Mutating a nanobody against a TNase-like protein

The target was a TNase-like domain-containing protein from Sphingomonadaceae. The site was a helical surface and its neighbouring loops, and the binder was a nanobody (VHH). Every structure and binding effect described here was computed, not measured.

Target sequence: MPSTKSPHERAMVANADDILNANFALCDGPVRNNCVVDGDTIWFEGRKIRIADINTPETHEAQCEQERELGVKAKMRLLALLNMGNFSLKNIDRDTDQYDRDLRIIIRGGDSIGEKLVDEGLAEKWQGYRRSWC

Starting nanobody: QVQLQESGGGSVQPGGSLTLSCAASGYTSDNYIFGWFRQAPGKENEGVAAIILAYNVTTYADSVKGRFTISRDNAKDTVYLRMNSLKPEDTAIYYCASFEISGALPDSELYWGQGTQVTVSS

Structure prediction before any mutation:
């Protein structure tokens, strides 16, 4: 199923190494197979994945309205990016975090989808701290 | 500037149907994702359905799959949410939102409508 790309989306073109895909939904219920929790957390094939190279603004526990709105943008943008085409998952040194989430970097065409969110102002690179979005 | 206007809300009995409309204006391309969100009293805002226009992809929250359908009229700037088999737990204010997909731009704009009330009660 080929995706139609606008001029603004050309940079995120899959290559032959990108073999994973799914129809991602918004998470809301007990069934968690392929869905987006927020801009840095998804469920994929029944496994919860933390996107290891970034932090995104909170939606559920946002400290201000600006943070909540940026969090919604990040969530919706990730939903769109994941549904646009194939991707791959890159391991980091640590396989899971203290919450039993798989730690992965999501790759398309050799580039991190997480870093694309950073370039778009919807995420920050993971630095061990969470910035204020307010 | 994008402007969104919801309509079609109202009161229905359990098992009933409603169709919500989101009239959109100010779009210059098909590079948008549209979402329907809802917020019940005392609850978090939750995403219900989304359509990614450039790829003609629709997706749904598990709680509404098989009951709700998001679509758009290709000839009009209108997105619909057809809601069938409505339950009391579907009672909420429903918001249309749009998000421009900007592959090369650092800023993307999130636009919201004003909301339309849906009430499902016996």
């Amino acid at each position: 199923m080929p995706s139609t790309k606008s001029p603004h989306e050309r940079a995120m073109v899959a290559n032959a190494d990108d073999i994973l895909n799914a129809n991602f939904a918004l998470c809301d219920g007990p069934v968690r197979n392929n869905c987006v929790v927020d801009g840095d957390t998804i469920w994929f094939e029944g496994r919860k994945i933390r996107i290891a190279d970034i932090n995104t603004p909170e939606t559920h526990e946002a400290q201000c309205e600006q943070e909540r709105e940026l969090g919604v943008k990040a969530k919706m943008r990730l939903l769109a990016l994941l549904n646009m085409g194939n991707f791959s998952l890159k391991n980091i040194d640590r396989d899971t975090d203290q919450y039993d989430r798989d730690l992965r970097i999501i790759i398309r065409g050799g580039d991190s989808i997480g870093e694309k969110l950073v370039d778009e102002g919807l995420a920050e690179k993971w630095q061990g701290y969470r910035r204020s979005w307010c | 500037q994008v402007q969104l206007q919801e309509s079609g809300g109202g009161s229905v009995q359990p098992g009933g149907s409603l169709t919500l409309s989101c009239a959109a204006s100010g779009y210059t391309s098909d590079n948008y994702i549209f979402g329907w969100f809802r917020q019940a009293p005392g609850k978090e805002n939750e995403g219900v359905a989304a359509i990614i226009l450039a790829y003609n992809v629709t997706t749904y929250a598990d709680s509404v799959k098989g009951r709700f359908t998001i679509s758009r009229d290709n000839a009009k700037d209108t997105v619909y949410l057809r809601m069938n088999s409505l339950k009391p737990e579907d009672t909420a204010i429903y918001y249309c939102a749009s998000f421009e997909i900007s592959g090369a731009l650092p800023d993307s704009e999130l636009y919201w409508g004003q909301g339309t009330q849906v009430t499902v009660s016996s």

Residues are numbered sequentially along each chain, not by an antibody scheme. At the start, the nanobody's Ile33, Phe37, Phe99 and Leu110 covered a helical patch formed by the target's Val72, Lys73 and Met76. Its CDR2 loop reached target Leu79, Ala80 and Met84, while its framework formed hydrogen bonds with target Asp28 and His60. Each candidate was made from the running best and compared with it.

The first candidate, P106G in CDR3, was predicted to improve affinity for the target greatly. The proline had only grazed target Glu120 and Gly121. The glycine formed a backbone-to-backbone hydrogen bond with Glu120, as did its nanobody neighbour Leu105, although packing against target Met76 and Lys5 was reduced elsewhere. Proline has no amide hydrogen and restricts the backbone, so glycine probably freed the loop to pair with the target's main chain. This became the running best.

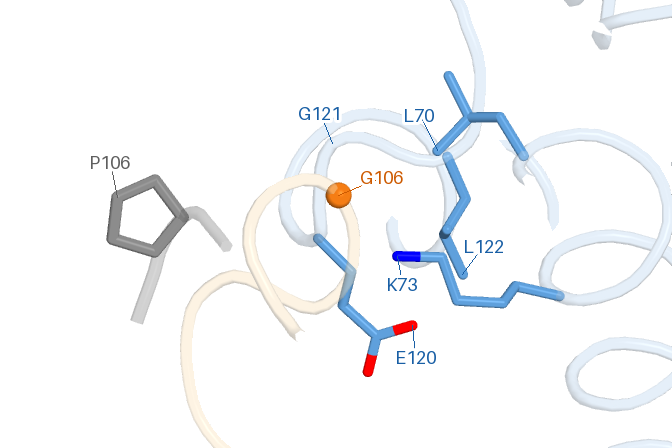
P106G near target Lys73, Glu120 and Gly121, with the old side chain in gray, the new residue in orange and target residues in blue. These views use one predicted model apiece and draw its polar contacts as dashes; a bond that most other predictions lack is treated as absent in the text.

Swapping in I101V+L105A, both in CDR3, gave a stronger predicted binder. Val101 rested against target Arg77, which the isoleucine had hardly reached. Ala105 gave up the leucine's packing on target Arg77 and Glu120, but kept its contact with Leu122 and its backbone bonds to Lys73 and Glu120. Nanobody Gly106 also gained a backbone bond to target Lys73. Smaller side chains may have let the loop settle closer, though neither mutation was tested alone. Both were carried forward.

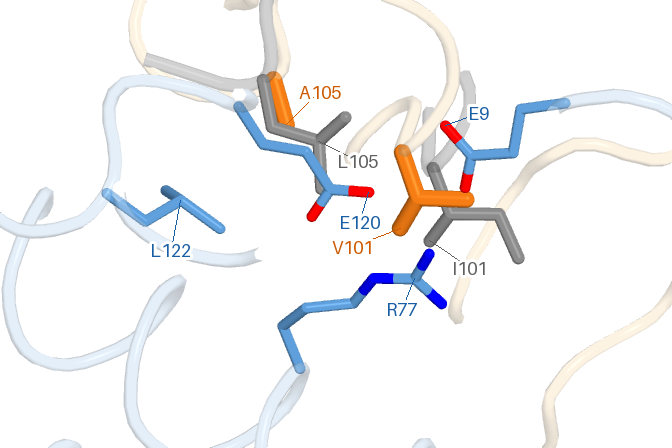
I101V+L105A with target Glu9, Arg77, Glu120 and Leu122.

As far as predicted binding went, A105Y+L110Y in CDR3 was highly detrimental. Ala105 had sat against target Leu122, and Leu110 against target Glu69, Val72 and Lys73. With two tyrosines, the nanobody could not be placed reliably, leaving no new contacts to inspect. One or both rings may have been too bulky, and the pair was dropped.

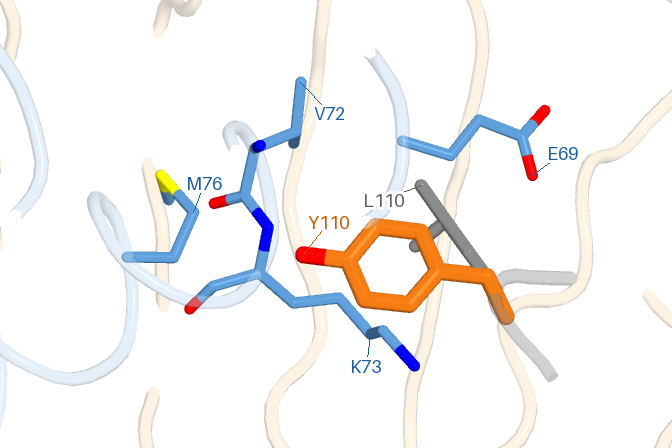
L110Y with target Glu69, Val72, Lys73 and Met76.

I52L+S102T, in CDR2 and CDR3 respectively, improved computed affinity. Leu52 kept the isoleucine's contact with target Ala80 and added Met84. Nearby, nanobody Val57 gained packing on the same two residues, and in the framework Lys65 gained a hydrogen bond to the backbone of target Asn23. Position 102 stayed at the fringe of the interface. A better fit to the nonpolar Ala80 and Met84 patch seems the likelier explanation, but the mutations were not separated. This candidate became the running best.

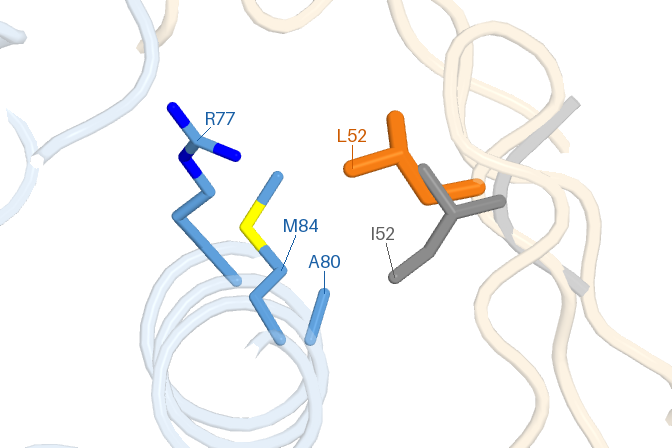
I52L with target Arg77, Ala80 and Met84.

Introducing T102S+A105P into CDR3 left a weaker predicted binder. Ser102 had no lasting contact where the threonine had brushed the target. Pro105 lay against target Gly121, without the alanine's backbone bonds to target Lys73 and Glu120, and nanobody Gly106 lost its bonds to both as well. Proline's rigidity and missing amide hydrogen could account for this unravelling, although the mutation at 102 may have contributed. Neither was kept.

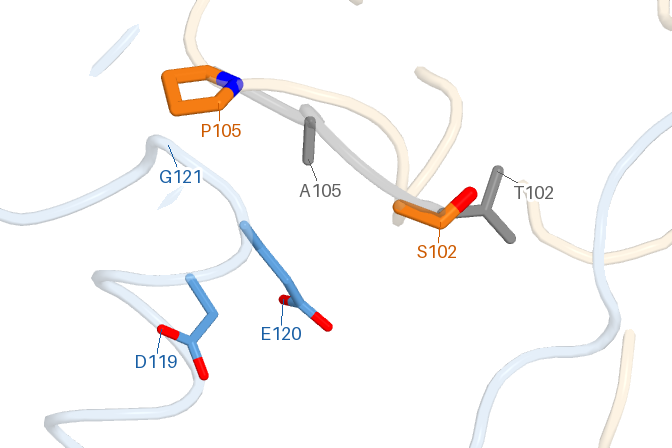
T102S+A105P with target Asp119, Glu120 and Gly121.

For modelled binding, E100V in CDR3 was severely detrimental. Glu100 had made no steady contact with the target, yet the valine variant had no trustworthy bound arrangement. The contacts do not explain this; the glutamate may have supported the shape of the loop. The running best was unchanged.

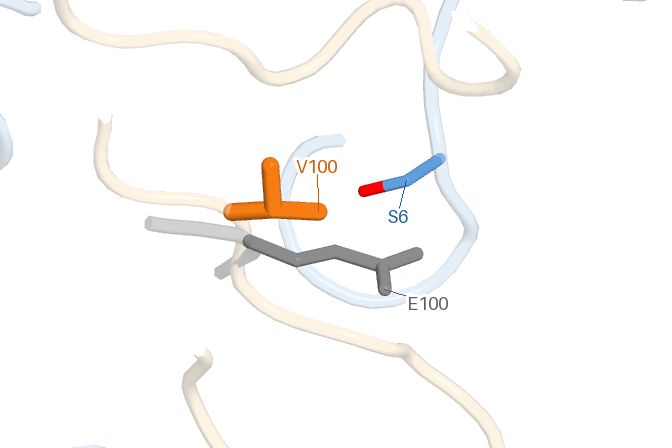
E100V with target Ser6.

T28R+E100I, in CDR1 and CDR3, was predicted to weaken affinity greatly. Neither position held a steady target contact before or after, but the nanobody shifted on the site. It lost packing from its Ile33, Phe37 and Val57 onto target Arg77, Val72 and Ala80 respectively, while gaining contacts elsewhere. Both candidates that put a branched hydrophobic residue at 100 fared badly, suggesting an indirect role for the glutamate, though Arg28 could share the blame here. The pair was discarded.

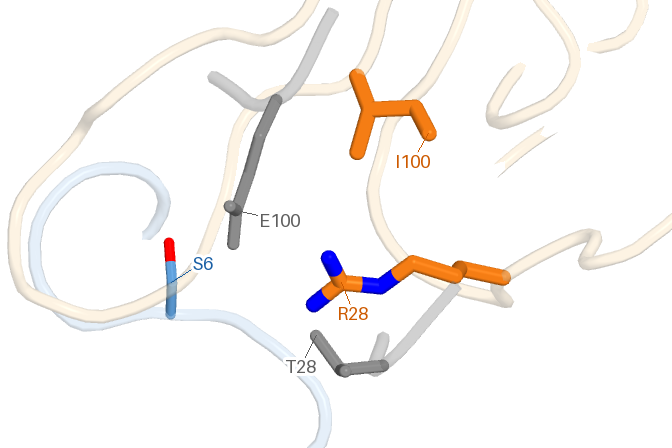
T28R+E100I with target Ser6.

Swapping in A104S gave about as good a predicted binder as before. Alanine and serine at this CDR3 position both just skimmed target Glu120, so the added hydroxyl apparently found no useful partner. Ala104 was retained.

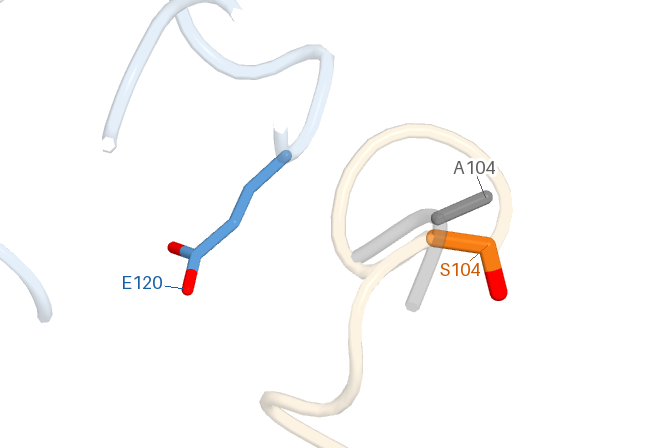
A104S with target Glu120.

As for expected binding, T59Y in CDR2 was strongly detrimental. The threonine had contacted target Leu79, and the tyrosine extended that to Ala80 and Asn83. However, nanobody Leu52 and Val57 both came away from target Ala80, and Val57 also from Asn83. The ring seems to have displaced well-fitted neighbours, which illustrates why a residue's own contacts can be a misleading guide. Thr59 stayed.

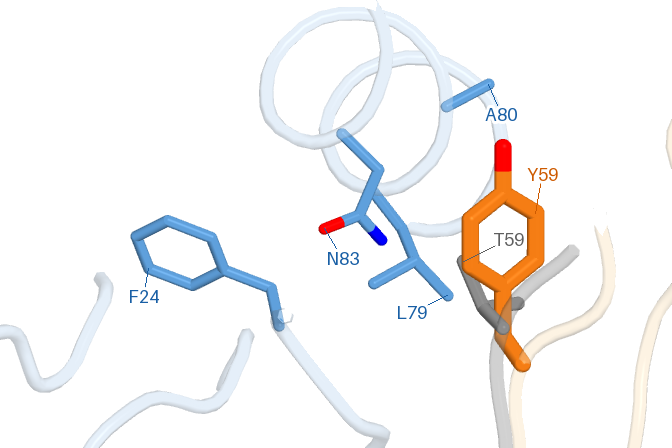
T59Y with target Phe24, Leu79, Ala80 and Asn83.

S108Y in CDR3 sharply weakened computed affinity. The serine had bonded to target Lys73 through its backbone, whereas the tyrosine variant could not be positioned with confidence. Tyrosine has the same backbone groups, so its bulk plausibly disturbed the loop that presented them. The mutation was not carried forward.

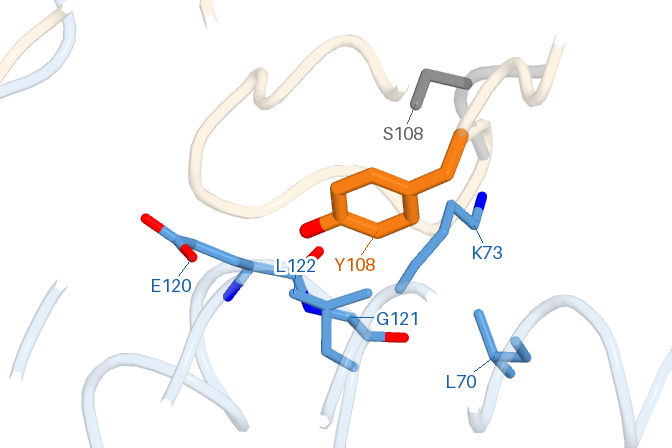
S108Y with target Leu70, Lys73 and Glu120.

Putting V57Y+T58Q into CDR2 produced a much weaker predicted binder. Val57 had nestled against target Ala80, Asn83 and Met84. The tyrosine touched only Asn83, to which it added a hydrogen bond, and Gln58 lacked even the threonine's faint contact with that residue. Nanobody Lys65 also lost its hold on target Asn23 and Ala25, while a few contacts appeared elsewhere. The new polar bond may have been a poor trade for nonpolar packing, but either mutation could have been responsible. Both were dropped.

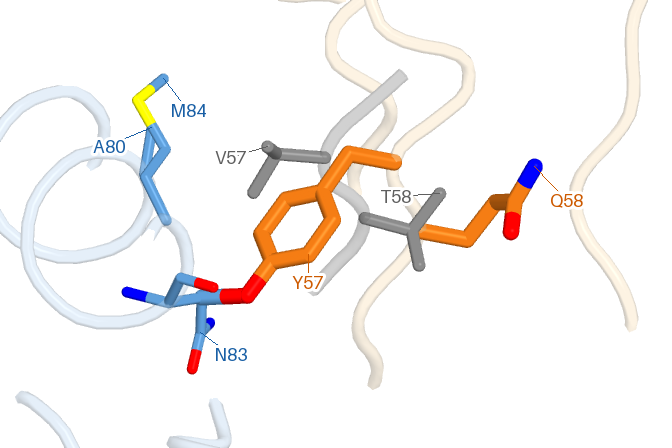
V57Y+T58Q with target Ala80, Asn83 and Met84.

Where predicted binding was concerned, G106F in CDR3 was very detrimental. The glycine's backbone bonds to target Lys73 and Glu120 disappeared, and the phenylalanine made only glancing contact with target Leu70, Glu120 and Gly121. Together with the original proline, this suggests that the position needed glycine's small size or flexibility, since an amide hydrogen alone was not enough. Gly106 remained.

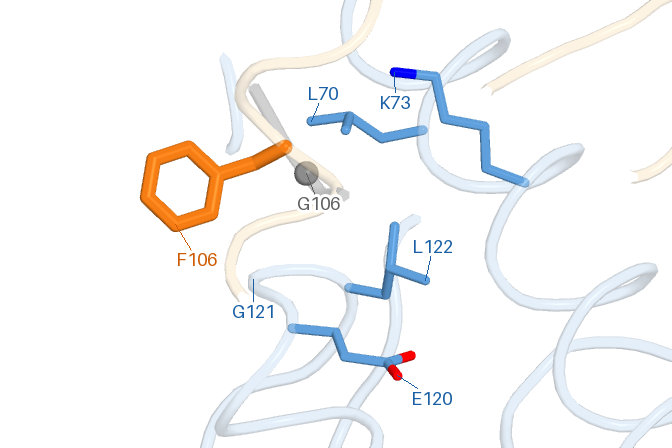
G106F with target Leu70, Lys73, Glu120 and Gly121.

G103Y, also in CDR3, left modelled affinity essentially as it was. The glycine had lain at the edge of target Asp119 and Glu120, while the tyrosine leaned on target His8. This position evidently had room for a ring, but the new contact brought no clear benefit, and the running best stood.

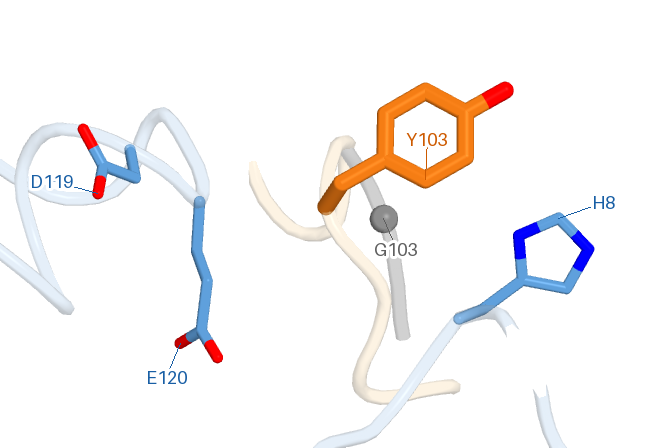
G103Y with target His8, Asp119 and Glu120.

Swapping in Y55K+S108D, in CDR2 and CDR3, left a far weaker predicted binder. Tyr55 had rested on target Glu9, Ala11 and Met84, and Ser108 had made its backbone bond to target Lys73. No reliable complex emerged for the variant, although each new charge might have seemed to complement a nearby target residue. Lost aromatic packing or a disturbed CDR3 could be the cause. Neither mutation was kept.

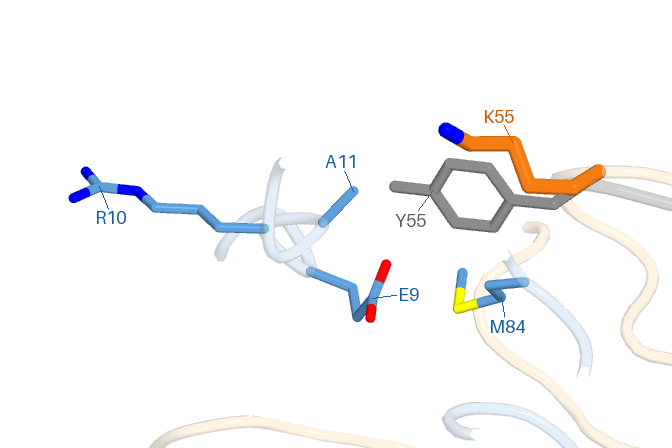
Y55K with target Glu9, Arg10, Ala11 and Met84.

As far as computed binding went, Y55W+A105V, in CDR2 and CDR3, was roughly neutral. Trp55 kept the tyrosine's packing on target Ala11 and Met84 and formed a hydrogen bond with Glu9. Val105 preserved the alanine's backbone bonds and added packing on target Glu120, while nanobody Val57 lost touch with target Ala80. Both mutations appeared tolerable, although opposing effects could have cancelled. The running best was retained.

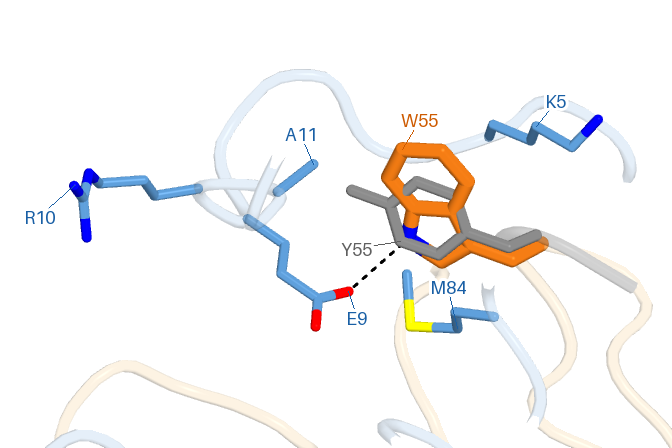
Y55W with target Glu9, Ala11 and Met84.

The best design overall was the fourth candidate, which carried I52L+I101V+S102T+L105A+P106G relative to the start. It was predicted to bind far better than the starting nanobody, and its interface was modelled with confidence.

Final nanobody: QVQLQESGGGSVQPGGSLTLSCAASGYTSDNYIFGWFRQAPGKENEGVAAILLAYNVTTYADSVKGRFTISRDNAKDTVYLRMNSLKPEDTAIYYCASFEVTGAAGDSELYWGQGTQVTVSS

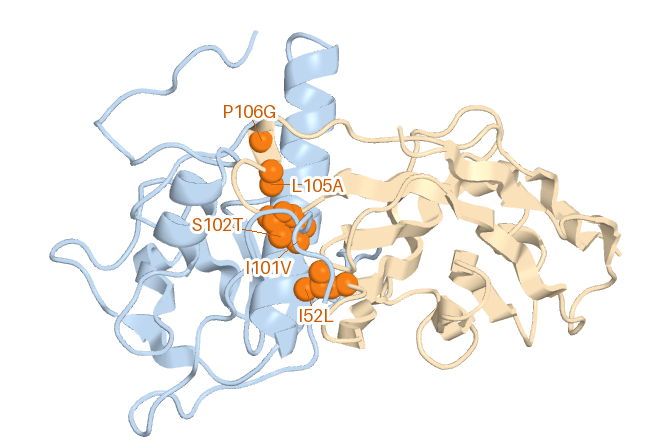
The final complex, with the target in pale blue, the nanobody in pale orange and side chains that differ from the start as orange spheres.

Against this target, the predictions favor a CDR3 whose backbone can bond to target Lys73 and Glu120. In the nanobody, that means glycine at 106, the only gain traced to a single mutation, with a small residue such as alanine or valine at 105 and serine at 108. Alongside, the nanobody's hydrophobic Ile33, Phe37, Phe99, Val101 and Leu110 cover the target helix around Val72, Lys73, Met76 and Arg77. In CDR2, the predictions favor leucine at 52 and valine at 57 against target Ala80 and Met84, an aromatic residue at 55 and a compact threonine at 59. Framework hydrogen bonds to target Asn23, Leu26, Asp28, His60 and Glu69 complete the interface.

The predictions argue against bulky rings at nanobody positions 59, 106 and 108, proline at 106, and branched hydrophobic replacements for Glu100, despite its lack of steady target contact. Less certainly, because they were tried only in pairs, they disfavor tyrosine at 57, 105 or 110, proline at 105, lysine at 55 and aspartate at 108. Overall, they favor modest side chains that preserve backbone bonding and their neighbours' packing.